Engineer: The binder covers a mostly helical face of a RelE/ParE family toxin from Asticcacaulis, part of a type II toxin-antitoxin system. It is a nanobody, numbered sequentially rather than by an antibody scheme.

Target: MKVILSPRALSDLMDIAGYIAADNPRRAVSFTDEIEVRCRKLGDMPSAGLLFDEEAGVRRVTHARYNIYYRINTDHVRILRILHGARQVGEDDI

Starting binder: EVQLVESGGGVVQPGGSLRLSCVASRITYSGNMMAWYRQTPGNQRDWLATIFSNGVTVYADSVKGRFTVSRDNAKNTVYLQMNSLRPEDTALYYCRDPGLFYWGQGTLVTVSS

In silico complex, binder last:
Amino acid sequence: MKVILSPRALSDLMDIAGYIAADNPRRAVSFTDEIEVRCRKLGDMPSAGLLFDEEAGVRRVTHARYNIYYRINTDHVRILRILHGARQVGEDDI
Amino acid sequence: EVQLVESGGGVVQPGGSLRLSCVASRITYSGNMMAWYRQTPGNQRDWLATIFSNGVTVYADSVKGRFTVSRDNAKNTVYLQMNSLRPEDTALYYCRDPGLFYWGQGTLVTVSS
């Protein structure tokens, strides 16, 4: 199953990478590679994540203290947001 | 709809130089980072260099001091200047927008006597 980053999720990822790169550019590079790998695995096992919003079909997985919020569509997995795990996130934030 | 096009590859003698270009025709990417990779037959793609939108660069140890990544945002182009080339640099070179999960077709660099 294909995996697609929404524009909002892409912005989230780049903001995180920029934050990391301020102190550790090498880690910023490895982090974005790790997130891609984690996202591609969702294409293989889309139902692996916990339901975060059952009515909207939003699921969540965690990587490196970040939560990846996504939805399973007919022909692809859509990545909705990538947010720090300590952030208080309501269903309206997605 | 996003297309990344690498160019500038070719055949060069050891010790020579090449400049690769990566042009993006319809980017939805924020422009925060662009990266170069290479791949030899039978191996995984190796990361070489990344340039961030603020101009910060980072290099793999294998190419640090020999390769320089730069960007021209007005042209939506990223460059890889490769100096002091060695036979082990022979590979298919790719540019990539990590956030969009897209790969270009690559440009072949052959370093041989």

What meets what on that face?

Analyst: Every structure and binding effect here is predicted, not measured. Binder Asn32 and Met33 lie against target Met14, while Met33, Trp47 and Thr50 surround target Val29. CDR2 covers target Ala21, Pro25, Arg26 and Ala28, and CDR3's Phe101 reaches target Leu5, Glu36 and Cys39. Binder Asp61 pairs with target Arg26, and binder Arg96 with target Asp33 and Glu36.

Engineer: With this as the parent sequence, what do p.Met33Tyr in CDR1 and p.Tyr59Trp in CDR2 do?

Analyst: Computed binding goes down, and the variant has no reliable pose. Binder Met33 fits against target Met14, Val29 and Thr32, and Tyr59's backbone hydrogen-bonds to target Arg26. A rigid ring may fit worse than flexible methionine, but either mutation could be responsible.

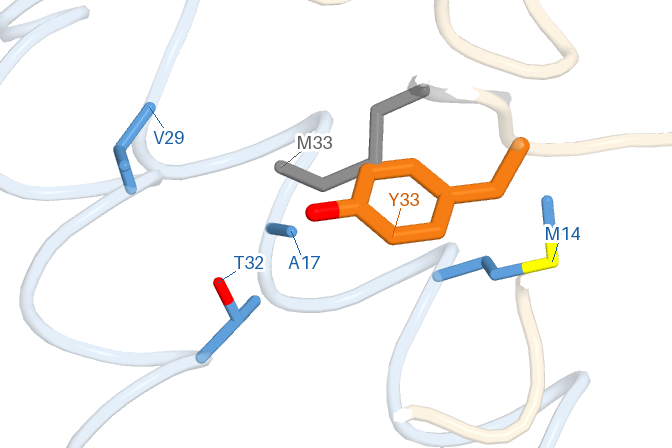
Binder p.Met33Tyr near target Met14, Val29 and Thr32, with the old side chain gray, the new one orange and target residues blue. Each close-up shows one of several predicted models, with close polar atoms joined by dashes; some don't hold up in repeat predictions, and the text doesn't count them.

Engineer: What about p.Ser30Gly in CDR1 with p.Gly99Ile in CDR3?

Analyst: The pair is predicted to strengthen binding and enters the parent sequence. Binder Gly99 only grazes target Leu5 and Leu10, whereas isoleucine packs against Leu13 and Met14. Binder Phe101 also gains target Leu13 and Ile35, while position 30 gives up faint contacts. Better hydrophobic burial is a plausible cause, though neither mutation is isolated.

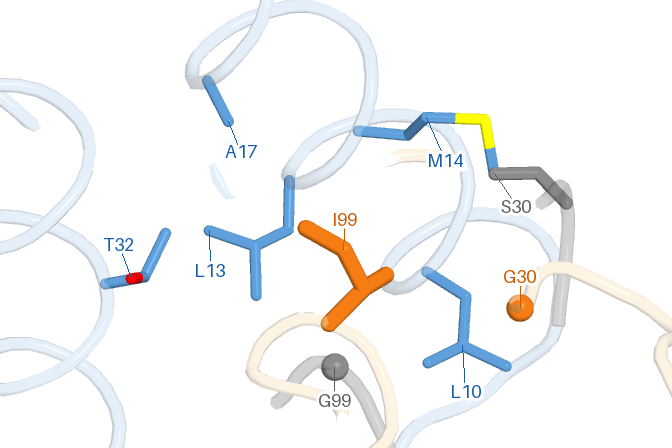
Binder p.Gly99Ile and p.Ser30Gly near target Leu10, Leu13 and Met14.

Engineer: And p.Tyr29Phe with p.Ile99Glu?

Analyst: Computed binding drops sharply, with no dependable pose. In the parent sequence, Tyr29 rests on target Leu10 and Met14, and Ile99 on Leu13 and Met14. Burying a charge there is probably costly, although Tyr29's lost hydroxyl may also matter.

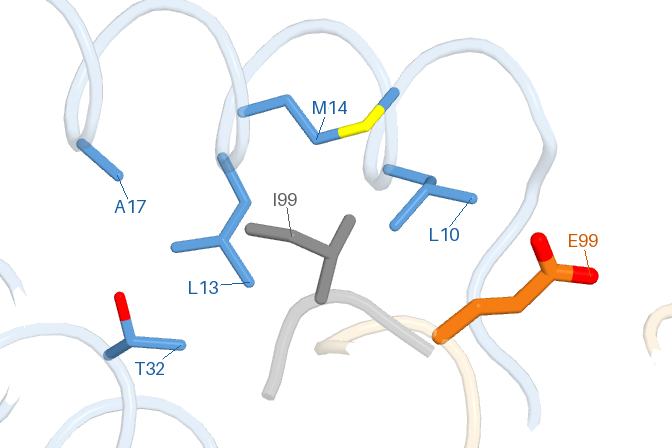
Binder p.Ile99Glu near target Leu10, Leu13 and Met14.

Engineer: How does p.Asn32Tyr in CDR1 fare?

Analyst: It is computed to be favorable and is carried forward. Asparagine contacts target Met14; tyrosine keeps that and extends to Gly18. Glycine has no side chain, so it likely leaves room for a ring to lie along the helix. Binder Arg96 also gains a hydrogen bond to target Thr32's backbone.

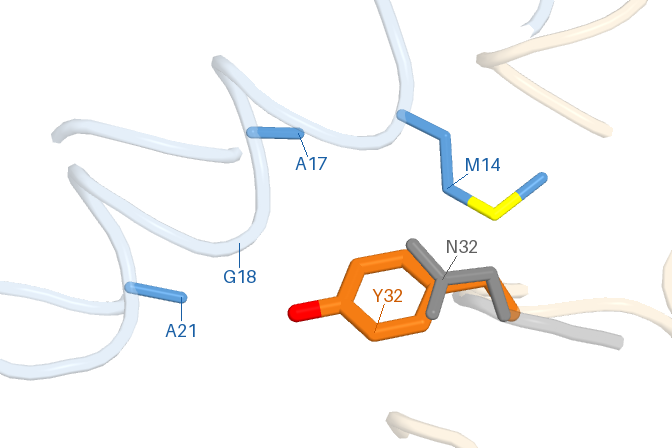
Binder p.Asn32Tyr beside target Met14, Ala17 and Gly18.

Engineer: What follows from p.Tyr29Asn with p.Leu100Gly?

Analyst: Computed binding goes up, and both join the parent sequence. Binder Tyr29 has no stable contact by this point, while asparagine settles against target Met14. Binder position 100 loses most of its contact with target Leu10, and Arg96's new hydrogen bond disappears. The contacts do not readily explain the gain.

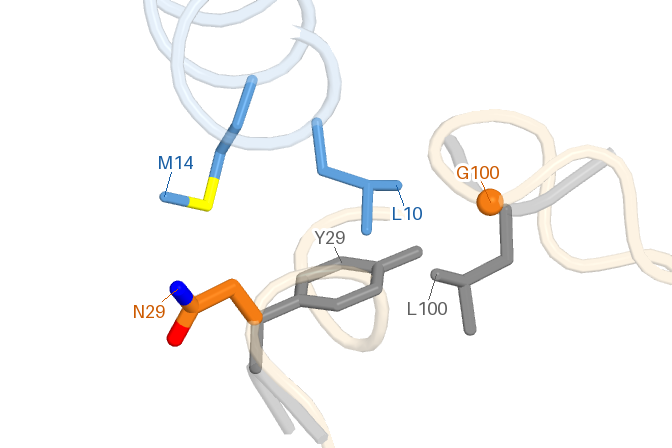
Binder p.Tyr29Asn and p.Leu100Gly near target Leu10 and Met14.

Engineer: What about p.Phe52Leu in CDR2 with p.Phe101Leu in CDR3?

Analyst: They are predicted to weaken binding greatly, leaving the pose uncertain. Binder Phe52 covers target Ala21, Pro25 and Ala28, while Phe101 nestles among target Leu5, Leu13, Ile35, Glu36 and Cys39. Leucine is hydrophobic too, but may be too small to replace these rings.

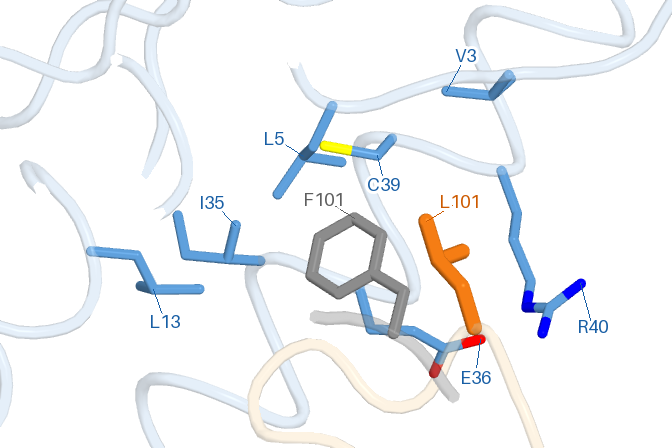
Binder p.Phe101Leu among target Leu5, Leu13, Ile35 and Cys39.

Engineer: And p.Tyr32Asn with p.Ile99Gly?

Analyst: This double reversion is computed to be strongly unfavorable, and no trustworthy pose emerges. It removes binder Tyr32's ring from target Met14, Ala17 and Gly18, and Ile99's side chain from Leu13 and Met14. That presumably uncovers much of this helix.

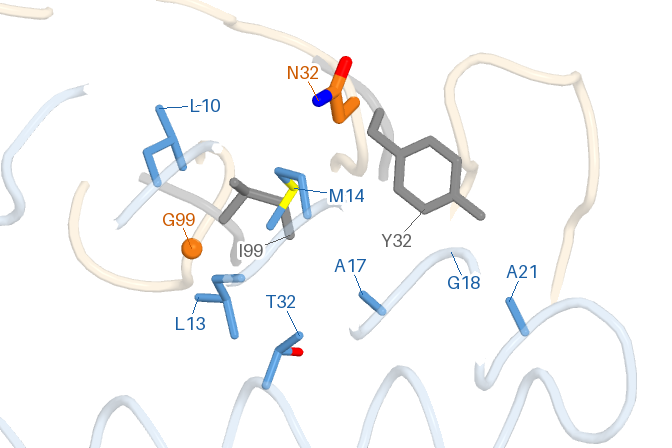
Binder p.Ile99Gly and p.Tyr32Asn near target Leu13, Met14, Ala17 and Gly18.

Engineer: What does p.Ile99Tyr do alone?

Analyst: Computed binding falls steeply. Tyrosine contacts target Leu10 instead of Leu13 and Met14, and binder Phe101 loses target Leu13 and Ile35. The site seems to suit a compact aliphatic group, whose fit may also help seat Phe101.

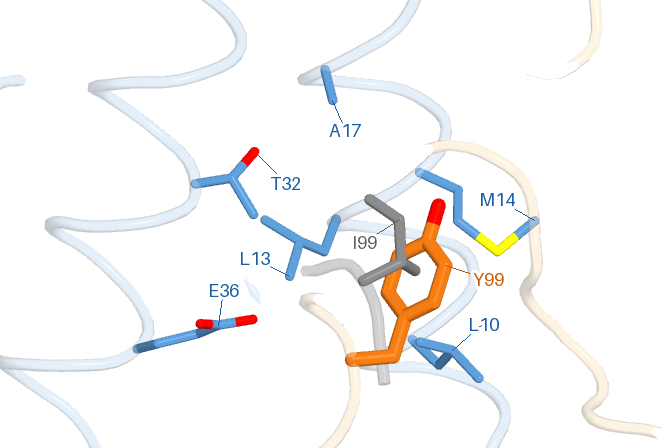
Binder p.Ile99Tyr near target Leu10, Leu13 and Met14.

Engineer: And p.Phe52Leu by itself?

Analyst: It is predicted to weaken binding. Where the binder's ring covers target Ala21, Pro25 and Ala28, leucine merely brushes Ala21. These small residues probably need a broad partner. The loss is milder than with p.Phe101Leu included, suggesting that mutation adds its own cost.

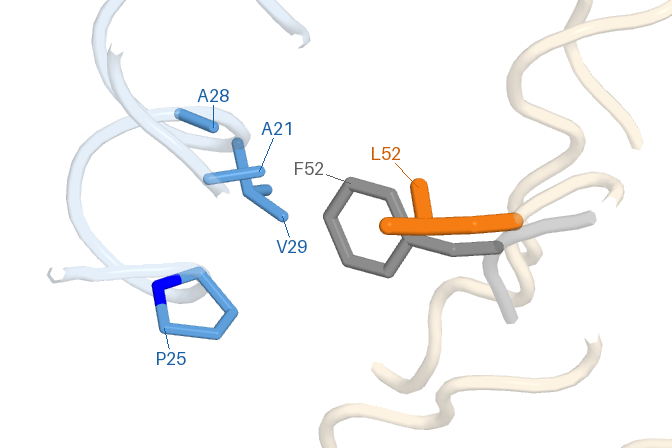
Binder p.Phe52Leu near target Ala21, Pro25 and Ala28.

Engineer: How about p.Gly31Leu in CDR1?

Analyst: Computed binding is essentially unchanged, so the parent sequence keeps glycine. Neither residue makes lasting contact with the target, and the added hydrophobic group apparently has nothing to cover.

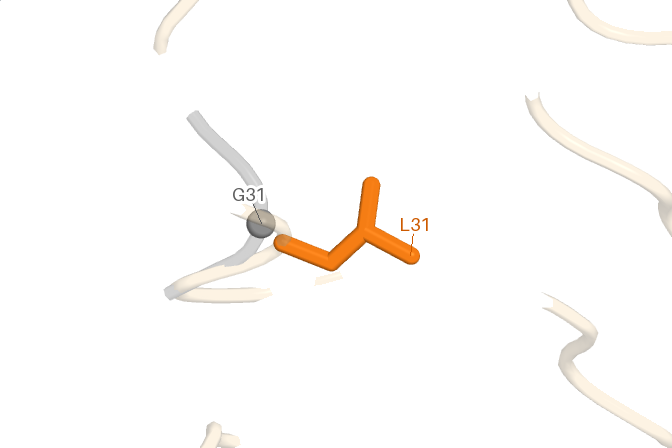
Binder p.Gly31Leu, with no target residue close enough to be drawn.

Engineer: What happens with p.Arg96Tyr in CDR3?

Analyst: Predicted binding stays about level, and the mutation is not retained. Arginine's salt bridges to target Asp33 and Glu36 give way to a glancing contact with Glu36, and binder Trp103 loses its hydrogen bond to that residue. Such charge pairs may barely repay the cost of shedding water, or new packing by binder Val58 and Ile99 may compensate.

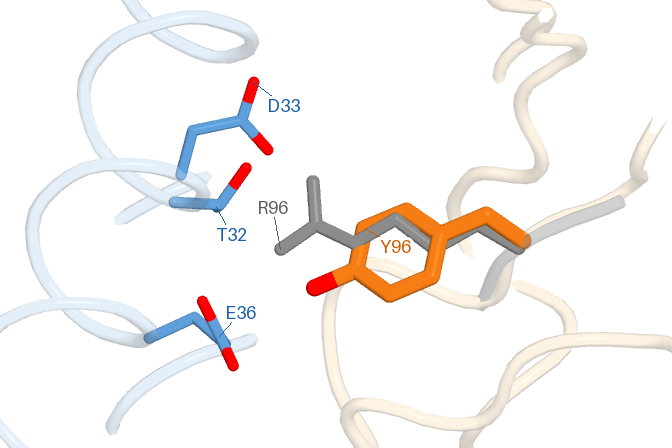
Binder p.Arg96Tyr near target Asp33 and Glu36.

Engineer: And p.Tyr32Phe with p.Phe101Tyr?

Analyst: Computed binding goes down a long way. Binder Phe32 preserves tyrosine's contacts. Tyr101 keeps target Leu5 and Glu36 but loses Leu13, Ile35, Cys39 and the backbone hydrogen bond to Arg40. A hydroxyl poorly accommodated in this largely nonpolar pocket is the likelier cause, though it is not tested alone.

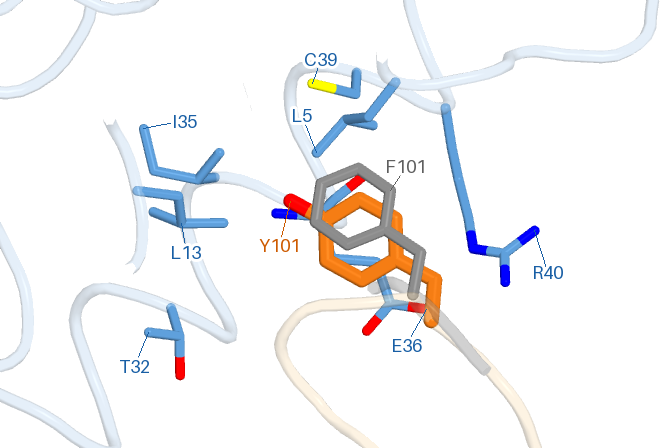
Binder p.Phe101Tyr near target Leu5, Leu13, Ile35 and Glu36.

Engineer: What about p.Thr50Gly in CDR2 with p.Phe101Ile?

Analyst: The combination is computed to be highly unfavorable, and its placement is unresolved. Glycine removes the binder side chain resting on target Val29, while branched isoleucine may not fill Phe101's pocket. Their separate costs are unknown.

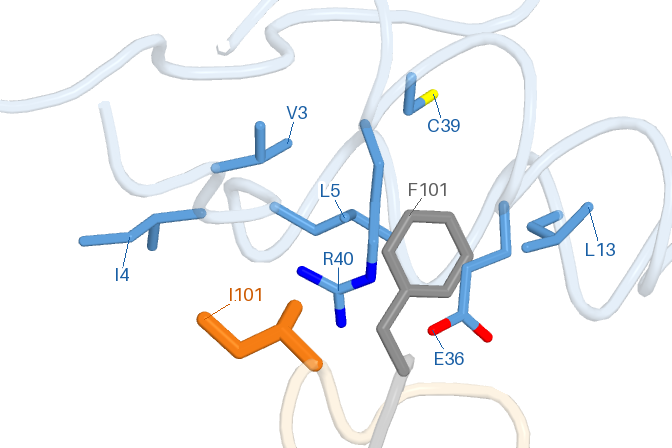
Binder p.Phe101Ile, laid onto the parent sequence's pose, near target Leu5, Leu13 and Cys39.

Engineer: How does p.Ile99Val fare with p.Phe101Tyr?

Analyst: The pair is predicted to weaken binding severely, with no convincing pose. Valine shortens the binder's reach toward target Leu13 and Met14, and tyrosine again brings a hydroxyl to the adjoining pocket. Both variants containing Tyr101 do poorly, so valine's own effect is unclear.

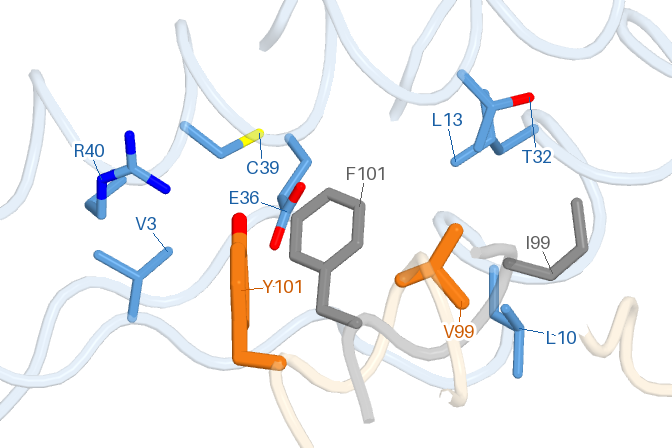
Binder p.Phe101Tyr and p.Ile99Val near target Leu13, Glu36 and Cys39.

Engineer: And p.Pro98Lys in CDR3?

Analyst: Computed binding goes down. Binder Pro98 only skims target Leu13 and Thr32, whereas lysine packs against Val29, hydrogen-bonds to its backbone and to Thr32, and forms a salt bridge with Asp33. Those gains do not explain the decline. Perhaps proline shapes the loop, or lysine crowds binder Arg96, which loses its packing against target Asp33.

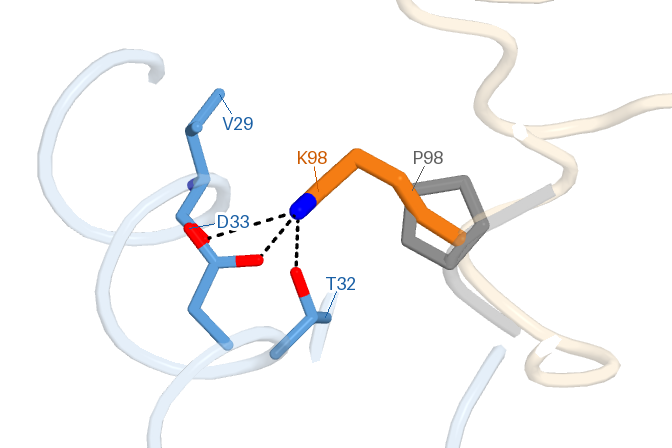
Binder p.Pro98Lys near target Val29, Thr32 and Asp33.

Engineer: What does p.Ile99Val do with p.Phe101Asp?

Analyst: A large drop in binding is computed, without a reliable pose. Aspartate replaces the binder's ring with a negative charge near target Leu5, Leu13 and acidic Glu36. Lost packing and repulsion could both contribute, as could the shorter valine.

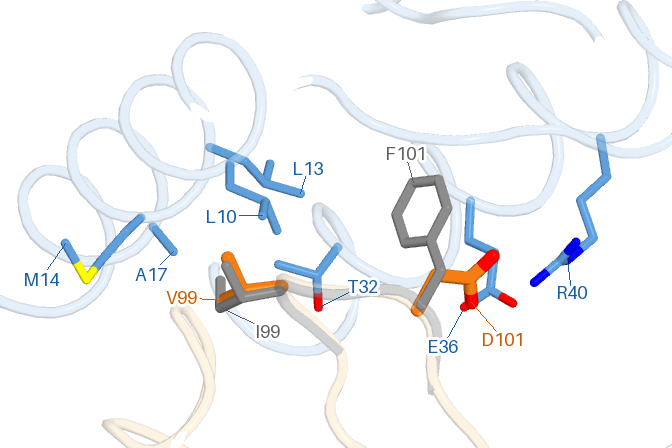
Binder p.Phe101Asp and p.Ile99Val, laid onto the parent sequence's pose, near target Leu13, Met14 and Glu36.

Engineer: What about p.Tyr59Gln with p.Arg96Asp?

Analyst: Together they are computed to be unfavorable. Binder Gln59 keeps the backbone hydrogen bond to target Arg26. Binder Asp96 loses arginine's salt bridges and sits near target Glu36, although binder Arg45 now pairs with Asp33 and Glu36. Since neutral tyrosine is tolerated at 96, repulsion is a plausible cause, but Gln59 may contribute.

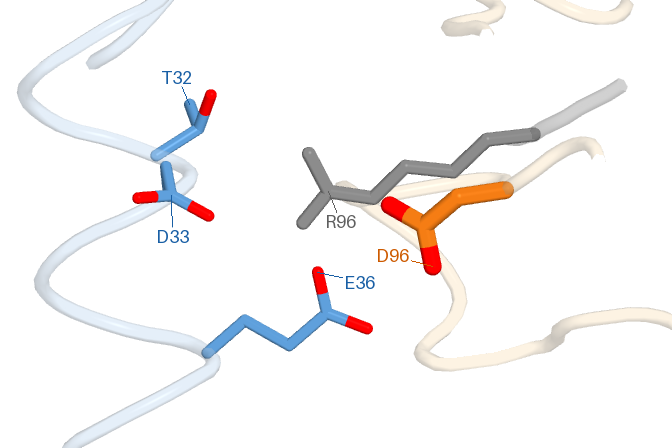
Binder p.Arg96Asp near target Asp33 and Glu36.

Engineer: And p.Ile99Leu with p.Phe101Asn?

Analyst: They are predicted to weaken binding greatly, and the pose is in doubt. Leucine reshapes the binder side chain facing target Leu13 and Met14, while small, polar asparagine probably leaves Phe101's pocket underfilled. Leucine cannot be judged separately.

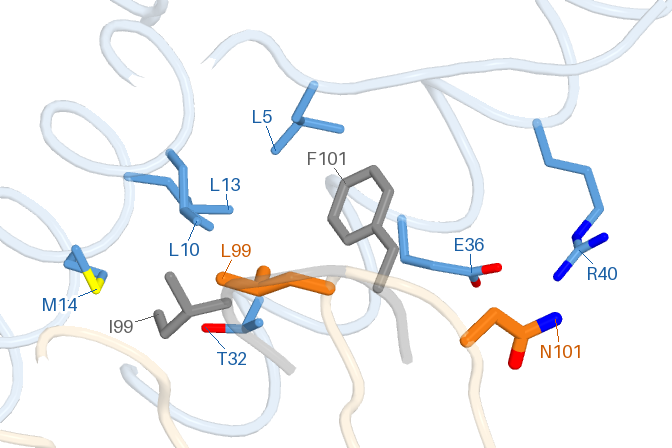
Binder p.Ile99Leu and p.Phe101Asn near target Leu5, Leu13 and Met14.

Engineer: Which design comes out best overall?

Analyst: The one carrying p.Tyr29Asn, p.Ser30Gly, p.Asn32Tyr, p.Gly99Ile and p.Leu100Gly. Its computed binding is far above the starting binder's, and its interface is modelled with confidence.

Final binder: EVQLVESGGGVVQPGGSLRLSCVASRITNGGYMMAWYRQTPGNQRDWLATIFSNGVTVYADSVKGRFTVSRDNAKNTVYLQMNSLRPEDTALYYCRDPIGFYWGQGTLVTVSS

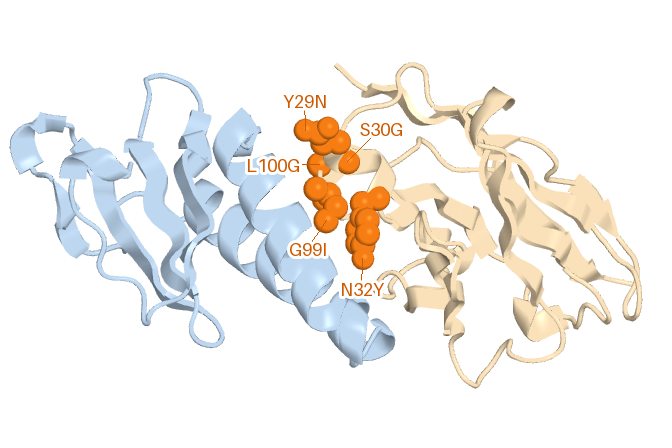
The final complex, with the target pale blue, the binder pale orange and side chains that differ from the start as orange spheres.

Engineer: So what does this target want from a binder?

Analyst: The predictions favor closely fitted hydrophobic coverage. That means binder Ile99 against target Leu13 and Met14, Tyr32's ring along target Met14, Ala17 and Gly18, and Phe52's ring over target Ala21, Pro25 and Ala28. They also favor Phe101 among target Leu5, Leu13, Ile35 and Cys39: every variant replacing it does far worse, though each carries another mutation.

Around that core, the best design keeps Met33 and Thr50 on target Val29, and Asp61 paired with target Arg26. Binder position 96 accepts arginine or tyrosine, and leucine at 31 adds nothing. The predictions argue against tyrosine at 99, leucine at 52 and lysine at 98 and, less directly, against acidic side chains at 96, 99 or 101.